The target was bS18, a protein of the small subunit of the bacterial ribosome. Its binding site combined helical surface with neighbouring loops, including the stretch near the C terminus.

Target sequence: MAARPFFRRRKTDPFEGQNAPTIDYKDVKLLQRYVSERGKIVPSRITAVGAKNQRKLARAIKRARFLALLPYAVK

Starting antibody Fv: VH: QVQLQESGPGLVKPSQTLSLTCTVSGGSISGILNSWSWIRQPPGKGLEWIGVILYGGLTFYSPSLKSRVSISWDTSKNQFSLKLSSVTPADTAVYYCARNGRSGGAVFLAYWGQGTMVTVSS VL: QSALTQPPSVSGTPGQSVTISCAGANNGGGRLYYVSWYQQLPGTAPKLMIYKVSYRPSGIPDRFSGSKSGNTASLTISGLQAEDEADYYCASQQIGLTTVFGTGTKLTVL

Backbone model:
């Protein structure tokens, strides 16, 4: 990435706004988009998810893993 | 010690709804880590996973059957059920219910019912 | 959703080792995650033989073993016995507690 940050558009939190999806541990396809192939939650600097929603997302992913809806890691 | 038994009609006419019930004994159907599956096997053919029901009544279905299948449970009777709508002769199969097993994030079909044959024919 | 690919049949003689393969599809619908193996004797329900790629449930002889390399899992039966003659299915766990079965393999003991 160039060292000139003014060339990068600011992203908005995908979970804010009128048509934003709800963070729900049952919505496995949604949660899967925020988990890397190695099983880690994608950092908010990449997703633009705000801090409050990042915590909600982490809790939903943890619960989905507890119920075996998402694997902890693909091996 | 969990035991599963399928029940329902053995003959269903085309275009009707196939309805089967699995009665669970030796354990509670509604435990938070428990999940329950339906599987079928056409005569002489392989196994086909249909769907699962788990905590909170949450369900997931095979994409190929999703438009026609519904799995539900009755926790007061310790039973879970399969409904498959608009059946054709291609839906003729032995139908199994099963309890999923769990180990370190892995899920597998640990306990199976004996199976019940359902024929779809005029 | 594509089934996992297994050979239609394999055969062996008593005392030999046989291996049954289970290949995931490259299109993503049949990717291998945790793999389990099921034995089905004629007229009976399938029985779990291997879970989590390589673990045996209590009561399963240690001559049954499982492995995985890349997008292919294998069931190996050593010291083959006549009672091992059956159909064998692999299955892969998918997200949302869903499961994809393999196409099945008939093992004949000559």
């Amino acid at each position: 990435m160039a060292a000139r940050p003014f060339f990068r558009r600011r992203k908005t939190d995908p979970f804010e706004g009128q048509n934003a999806p709800t963070i729900d541990y049952k919505d496995v396809k949604l949660l899967q988009r925020y988990v890397s192939e190695r099983g880690k939650i994608v950092p908010s600097r990449i997703t633009a998810v705000g801090a409050k929603n990042q915590r909600k997302l982490a809790r939903a992913i943890k619960r989905a893993r507890f119920l075996a809806l998402l694997p902890y890691a693909v091996k | 010690q969990v035991q599963l038994q399928e029940s329902g009609p053995g003959l269903v006419k085309p275009s009707q709804t196939l309805s089967l019930t699995c009665t669970v004994s030796g354990g509670s159907i509604s435990g938070i880590l428990n999940s329950w599956s339906w599987i079928r096997q056409p005569p002489g053919k392989g196994l086909e996973w249909i769907g699962v029901i788990l905590y909170g009544g949450l369900t997931f279905y095979s994409p190929s059957l999703k438009s026609r299948v519904s799995i539900s449970w009755d926790t007061s009777k310790n039973q879970f059920s399969l409904k498959l709508s608009s059946v054709t002769p291609a839906d003729t199969a032995v139908y199994y219910c099963a309890r999923n097993g769990r180990s370190g994030g892995a899920v597998f079909l640990a306990y199976w019912g004996q199976g019940t044959m359902v024929t779809v024919s005029s | 959703q594509s089934a996992l690919t297994q050979p239609p049949s394999v055969s062996g003689t008593p005392g030999q080792s046989v291996t049954i393969s289970c290949a995931g599809a490259n299109n993503g619908g049949g990717r291998l995650y945790y793999v389990s193996w099921y034995q089905q004797l004629p007229g009976t329900a399938p029985k779990l033989m291997i879970y989590k790629v390589s673990y045996r449930p209590s009561g399963i002889p240690d001559r049954f073993s499982g492995s995985k390399s890349g997008n292919t899992a294998s069931l190996t039966i050593s010291g083959l016995q006549a009672e091992d003659e059956a159909d064998y299915y692999c299955a892969s766990q998918q997200i949302g507690l869903t499961t994809v079965f393999g196409t099945g393999t008939k093992l004949t003991v000559l």

Every structure and outcome described here was computed, and none was measured. Numbering is sequential along each chain. Antibody residues are marked VH or VL, and unmarked residues belong to the target.

## Candidate 1: VL position 95

VL Ile95Leu was a predicted winner for binding. In CDR-L3, isoleucine had packed against Val28, Gln32 and Pro71, and leucine kept Val28 and Gln32. The contacts alone did not explain the gain, though branching farther from the backbone may have eased the fit. This became the current lead.

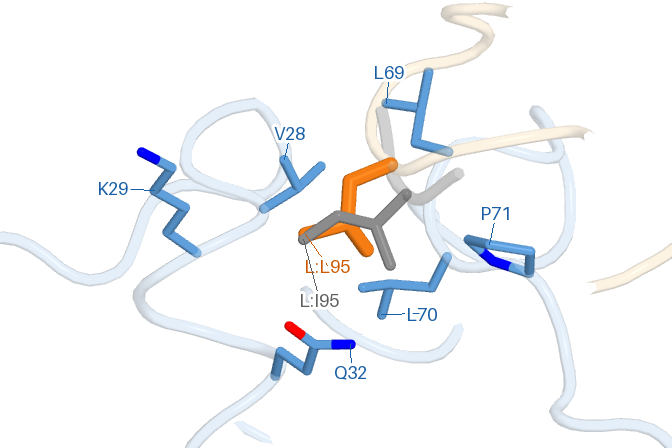
VL Ile95Leu near Val28, Gln32 and Pro71, with the old side chain gray, the new one orange and target residues blue. Each close-up shows one of several predicted models, with close polar atoms joined by dashes; a bond that most other predictions lack is treated as absent in the text.

## Candidate 2: VL position 33

Under VL Tyr33Gln, predicted affinity held about steady. The CDR-L1 ring had rested on Pro71 and Ala73, whereas glutamine found no stable partner, and VL Tyr34 and VL Lys68 lost Val74. These contacts apparently contributed little. The lead kept tyrosine.

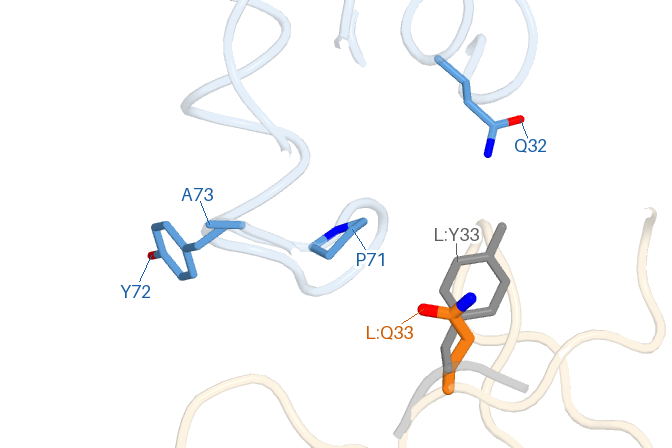
VL Tyr33Gln with Gln32, Pro71 and Ala73.

## Candidate 3: VL positions 33 and 96

The VL Tyr33Ile/Gly96Phe variant showed greatly reduced predicted binding and could not be placed reliably. VL Tyr33 had touched Pro71 and Ala73, while VL Gly96 had hydrogen-bonded to Leu69, backbone to backbone. A bulky ring may have obstructed that close approach, although neither mutation was tested alone. Both were dropped.

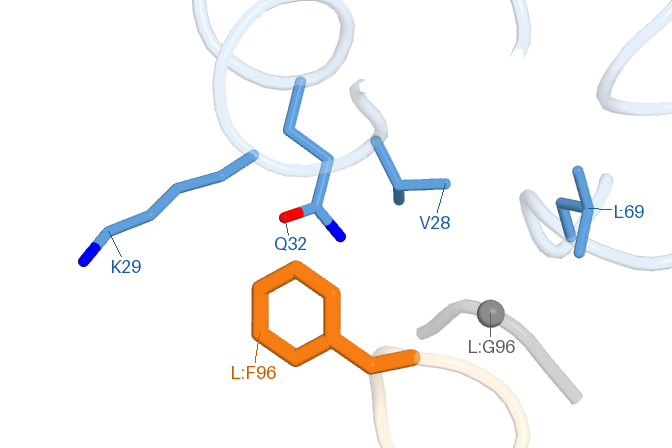
VL Gly96Phe with Val28, Gln32 and Leu69.

## Candidate 4: VH position 32

For VH Ile32Gly, predicted binding moved downward. The CDR-H1 isoleucine had lain against Phe66, and glycine made no lasting contact. Removing the side chain probably uncovered part of that hydrophobic ring, and the lead retained isoleucine.

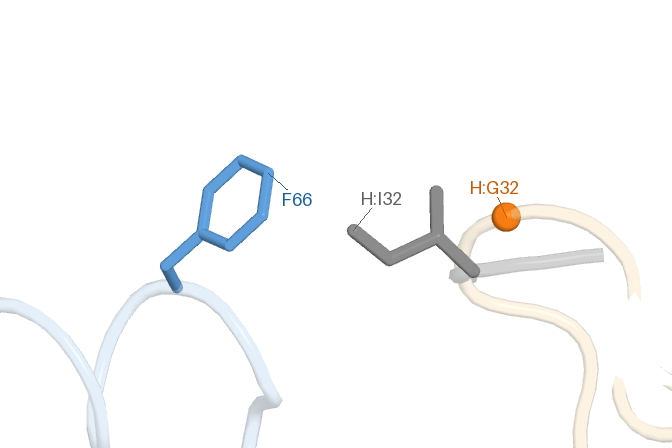
VH Ile32Gly beside Phe66.

## Candidate 5: VH position 60 and VL position 95

VH Phe60Glu/VL Leu95Gly lost by a wide margin in predicted binding, and no dependable pose emerged. The phenylalanine had covered Leu69, and the leucine Val28 and Gln32. A charge beside a nonpolar surface and a cavity in the packing could each have been costly. Neither was kept.

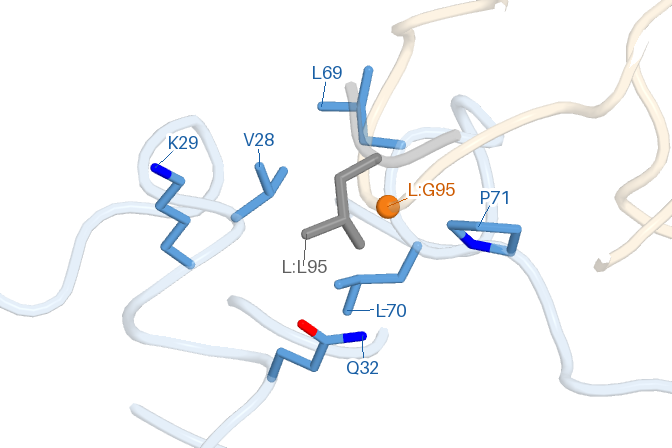
VL Leu95Gly near Val28, Gln32 and Leu69, with the variant laid onto the earlier design's pose.

## Candidate 6: VL position 31

With VL Arg31Ser, computed affinity was essentially unchanged. The CDR-L1 arginine had only grazed Met1, so there seemed little to lose. Serine made no steady contact, and VL Lys68 slipped off Val74. Arginine stayed in the lead.

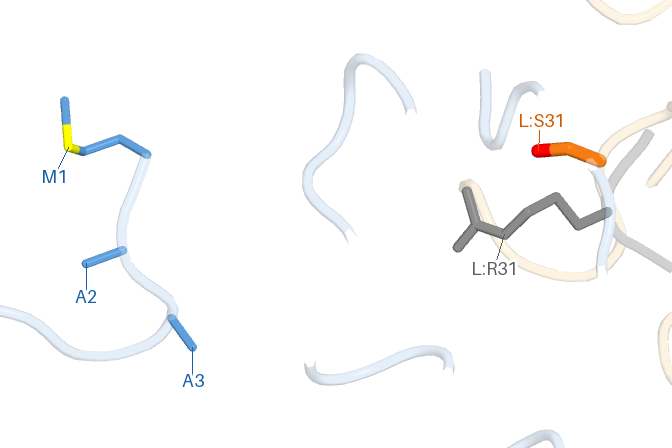
VL Arg31Ser near Met1, Ala2 and Ala3.

## Candidate 7: VH position 102 and VL position 33

The VH Arg102Lys/VL Tyr33Leu variant showed reduced predicted binding, with an uncertain pose. The CDR-H3 arginine had hydrogen-bonded to the Phe66 backbone and packed on Leu67, while the tyrosine had met Pro71 and Ala73. Lysine preserves charge but lacks arginine's flat array of donors, a possible cause that this pairing could not isolate. The lead stood.

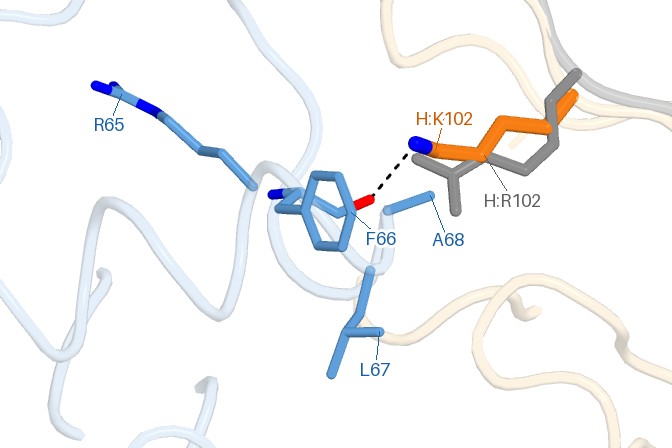
VH Arg102Lys with Phe66, Leu67 and Ala68.

## Candidate 8: VH position 58 and VL position 95

VH Leu58Tyr/VL Leu95Ile sent predicted binding sharply downward and left the complex poorly defined. VH Leu58, in CDR-H2, had packed against Lys26, and VL Leu95 against Val28 and Gln32. Restoring isoleucine undid an earlier gain, and the larger tyrosine may have added crowding. Both leucines remained.

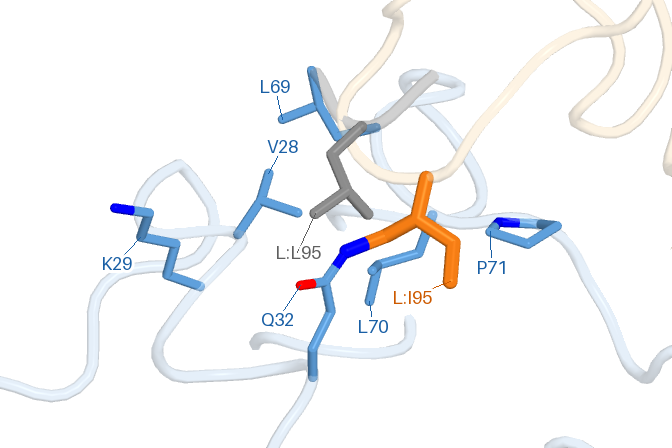
VL Leu95Ile with Val28, Gln32 and Pro71.

## Candidate 9: VL position 93

VL Gln93Trp was about neutral for predicted binding. The CDR-L3 glutamine had touched Pro71, and tryptophan reached Leu70 as well, while VL Lys68 lost Val74. The position evidently had room for a ring, but bulk alone brought no clear benefit. The mutation was not adopted.

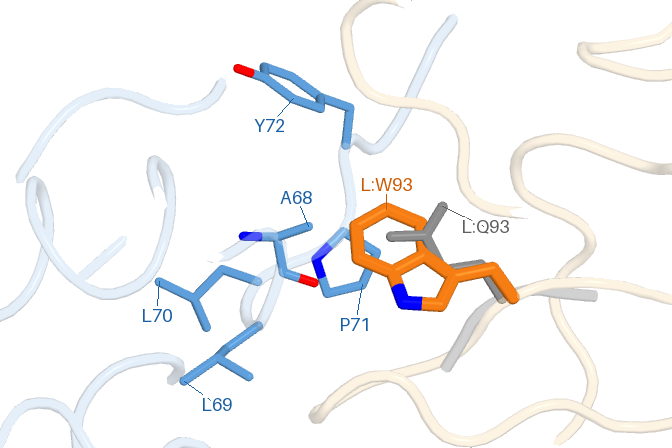
VL Gln93Trp with Leu70 and Pro71.

## Candidate 10: VL position 32

Under VL Leu32His, predicted affinity rose. Leucine had lacked a stable partner, whereas histidine formed a backbone-to-backbone hydrogen bond with Val74. VL Arg31 now packed on Gln32 and bonded to the Val35 backbone, although VL Lys68 lost Val74. Because the histidine bonded through its main chain, the benefit probably came from a reseating of CDR-L1. This became the current lead.

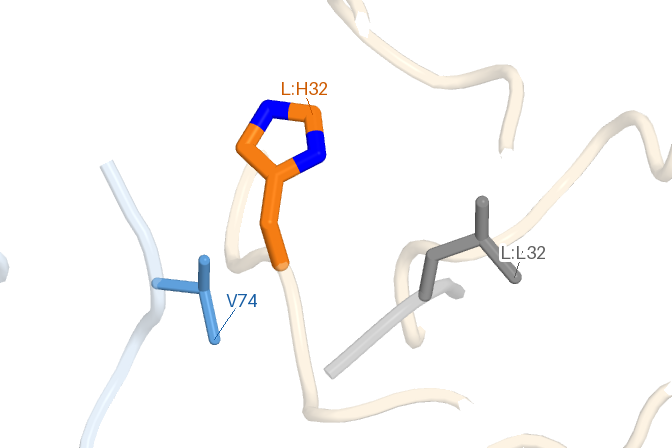
VL Leu32His beside Val74, with the old binder laid onto the new pose.

## Candidate 11: VL position 95

The VL Leu95Tyr variant showed much weaker predicted binding. Leucine had nestled among Val28, Gln32 and Leu70, but tyrosine merely brushed Gln32 and Leu69. The long, rigid ring seemed unable to settle into the same space, and leucine was retained.

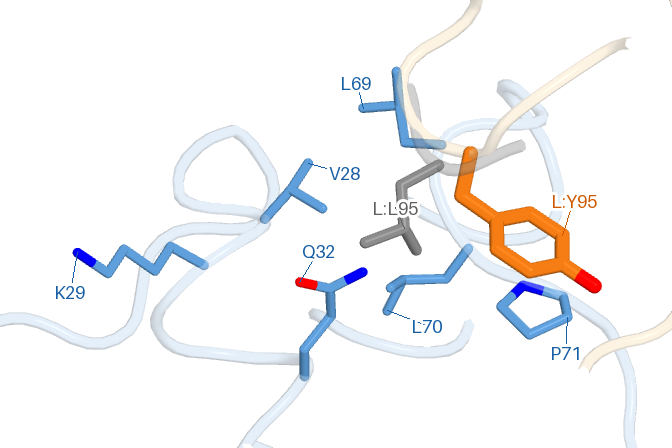
VL Leu95Tyr with Val28, Gln32, Leu69 and Leu70.

## Candidate 12: VL positions 93 and 98

For VL Gln93Tyr/Thr98Arg, the predicted direction was upward. Tyrosine preserved the Pro71 packing and added a hydrogen bond to the Ala68 backbone, while VH Tyr55 gained contact with Leu67. Neither residue at VL position 98 steadily touched the target. Tyrosine was thus the likelier contributor, though it was not tested alone. Both mutations entered the current lead.

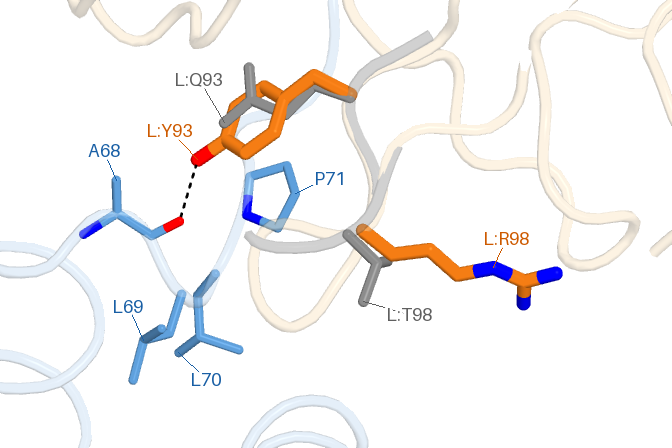
VL Gln93Tyr/Thr98Arg with Ala68 and Pro71.

## Candidate 13: VL position 93

VL Tyr93Asp was a heavy loser in predicted binding, and the model could not settle on a pose. Tyrosine had spanned Pro71 and the Ala68 backbone. Shorter than the glutamine, tryptophan and tyrosine accommodated here, and negatively charged, aspartate probably suited this largely nonpolar stretch poorly. The lead kept tyrosine.

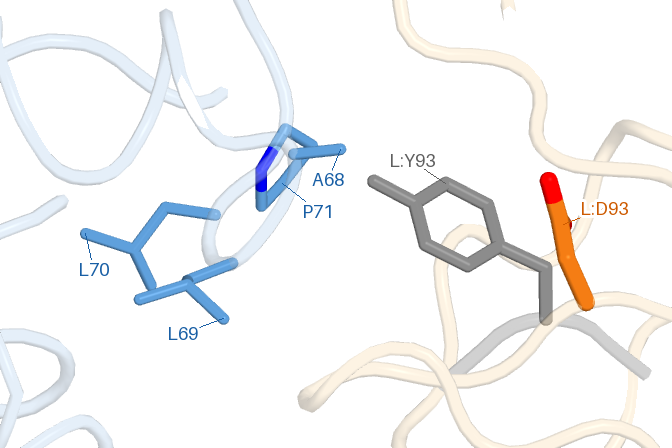
VL Tyr93Asp with Ala68 and Pro71.

## Candidate 14: VH position 102 and VL position 97

Under VH Arg102Leu/VL Leu97Phe, predicted affinity fell steeply, with no trustworthy pose. The arginine had bonded to the Phe66 backbone and touched Ala68, while VL Leu97 had packed on Ala68 and Leu69. Leucine has no side-chain donor, and phenylalanine may have crowded the loop, but their effects could not be separated. Both were discarded.

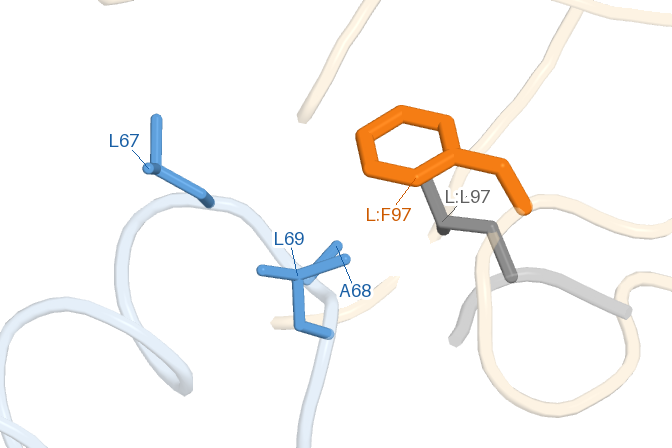
VL Leu97Phe with Leu67, Ala68 and Leu69.

## Candidate 15: VH position 58 and VL position 34

The VH Leu58Ile/VL Tyr34Arg variant showed weaker predicted binding. Isoleucine kept Lys26 and added Tyr25, while arginine traded Val74 for packing and a backbone hydrogen bond at Tyr72. However, VL Arg31 lost Gln32 and Val35, and VL His32 lost its bond to Val74. Those losses may have outweighed the new contacts, and the lead was unchanged.

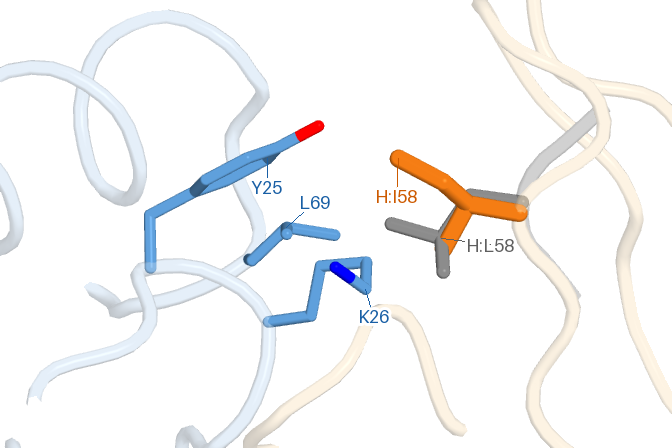
VH Leu58Ile with Tyr25 and Lys26.

## Candidate 16: VL positions 95 and 96

With VL Leu95Phe/Gly96Ala, predicted binding turned sharply downward. Phenylalanine held Val28 and Gln32 but gave up Lys29 and Leu70, while alanine preserved the backbone bond to Leu69. VH Arg102 gained Leu67, but VL Arg31 lost Gln32 and Val35, and VL His32 its Val74 bond. The extra bulk in CDR-L3 plausibly disturbed CDR-L1. Neither mutation was kept.

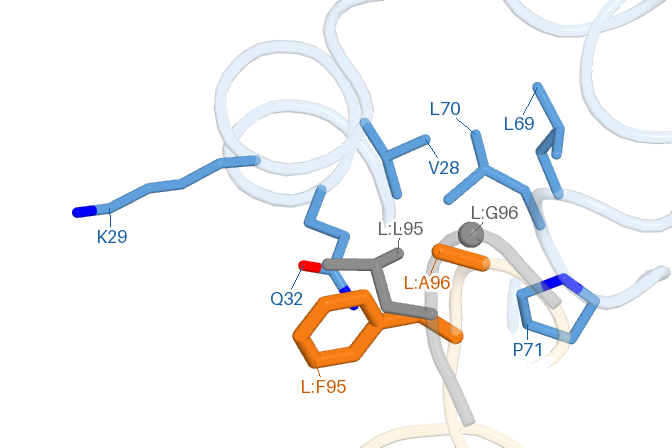
VL Leu95Phe/Gly96Ala with Val28, Lys29, Gln32, Leu69 and Leu70.

## What the predictions favored

The best design was candidate 12, carrying VL Leu32His/Gln93Tyr/Ile95Leu/Thr98Arg. Its predicted binding was far better than that of the start, and its interface was modelled with moderate confidence.

Final sequence: VH: QVQLQESGPGLVKPSQTLSLTCTVSGGSISGILNSWSWIRQPPGKGLEWIGVILYGGLTFYSPSLKSRVSISWDTSKNQFSLKLSSVTPADTAVYYCARNGRSGGAVFLAYWGQGTMVTVSS VL: QSALTQPPSVSGTPGQSVTISCAGANNGGGRHYYVSWYQQLPGTAPKLMIYKVSYRPSGIPDRFSGSKSGNTASLTISGLQAEDEADYYCASYQLGLRTVFGTGTKLTVL

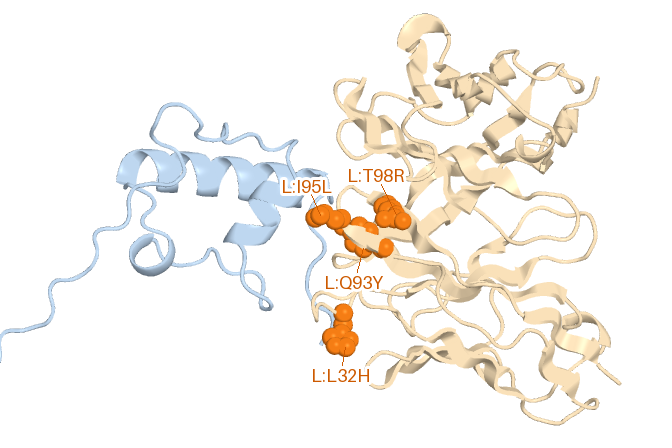
The whole final complex, with the target pale blue, the binder pale orange and side chains that differ from the start as orange spheres.

The predictions favored close nonpolar packing combined with hydrogen bonds to the target's backbone. In CDR-L3, that meant leucine at VL 95 against Val28, Lys29, Gln32 and Leu70, and tyrosine at VL 93 bridging Ala68 and Pro71. In CDR-L1, histidine at VL 32 engaged Val74, with VL Arg31 reaching the backbone of Val35 and Ser36. Phe66 was better served by isoleucine than glycine at VH 32.

The predictions also supported keeping VL Gly96, VL Leu97, VH Leu58, VH Phe60 and VH Arg102 along Lys26, Val28 and the Phe66 to Leu69 stretch, although these were only changed in pairs. They disfavored aromatic rings at VL 95, aspartate at VL 93, and combinations that gained contacts elsewhere while loosening the hold of CDR-L1.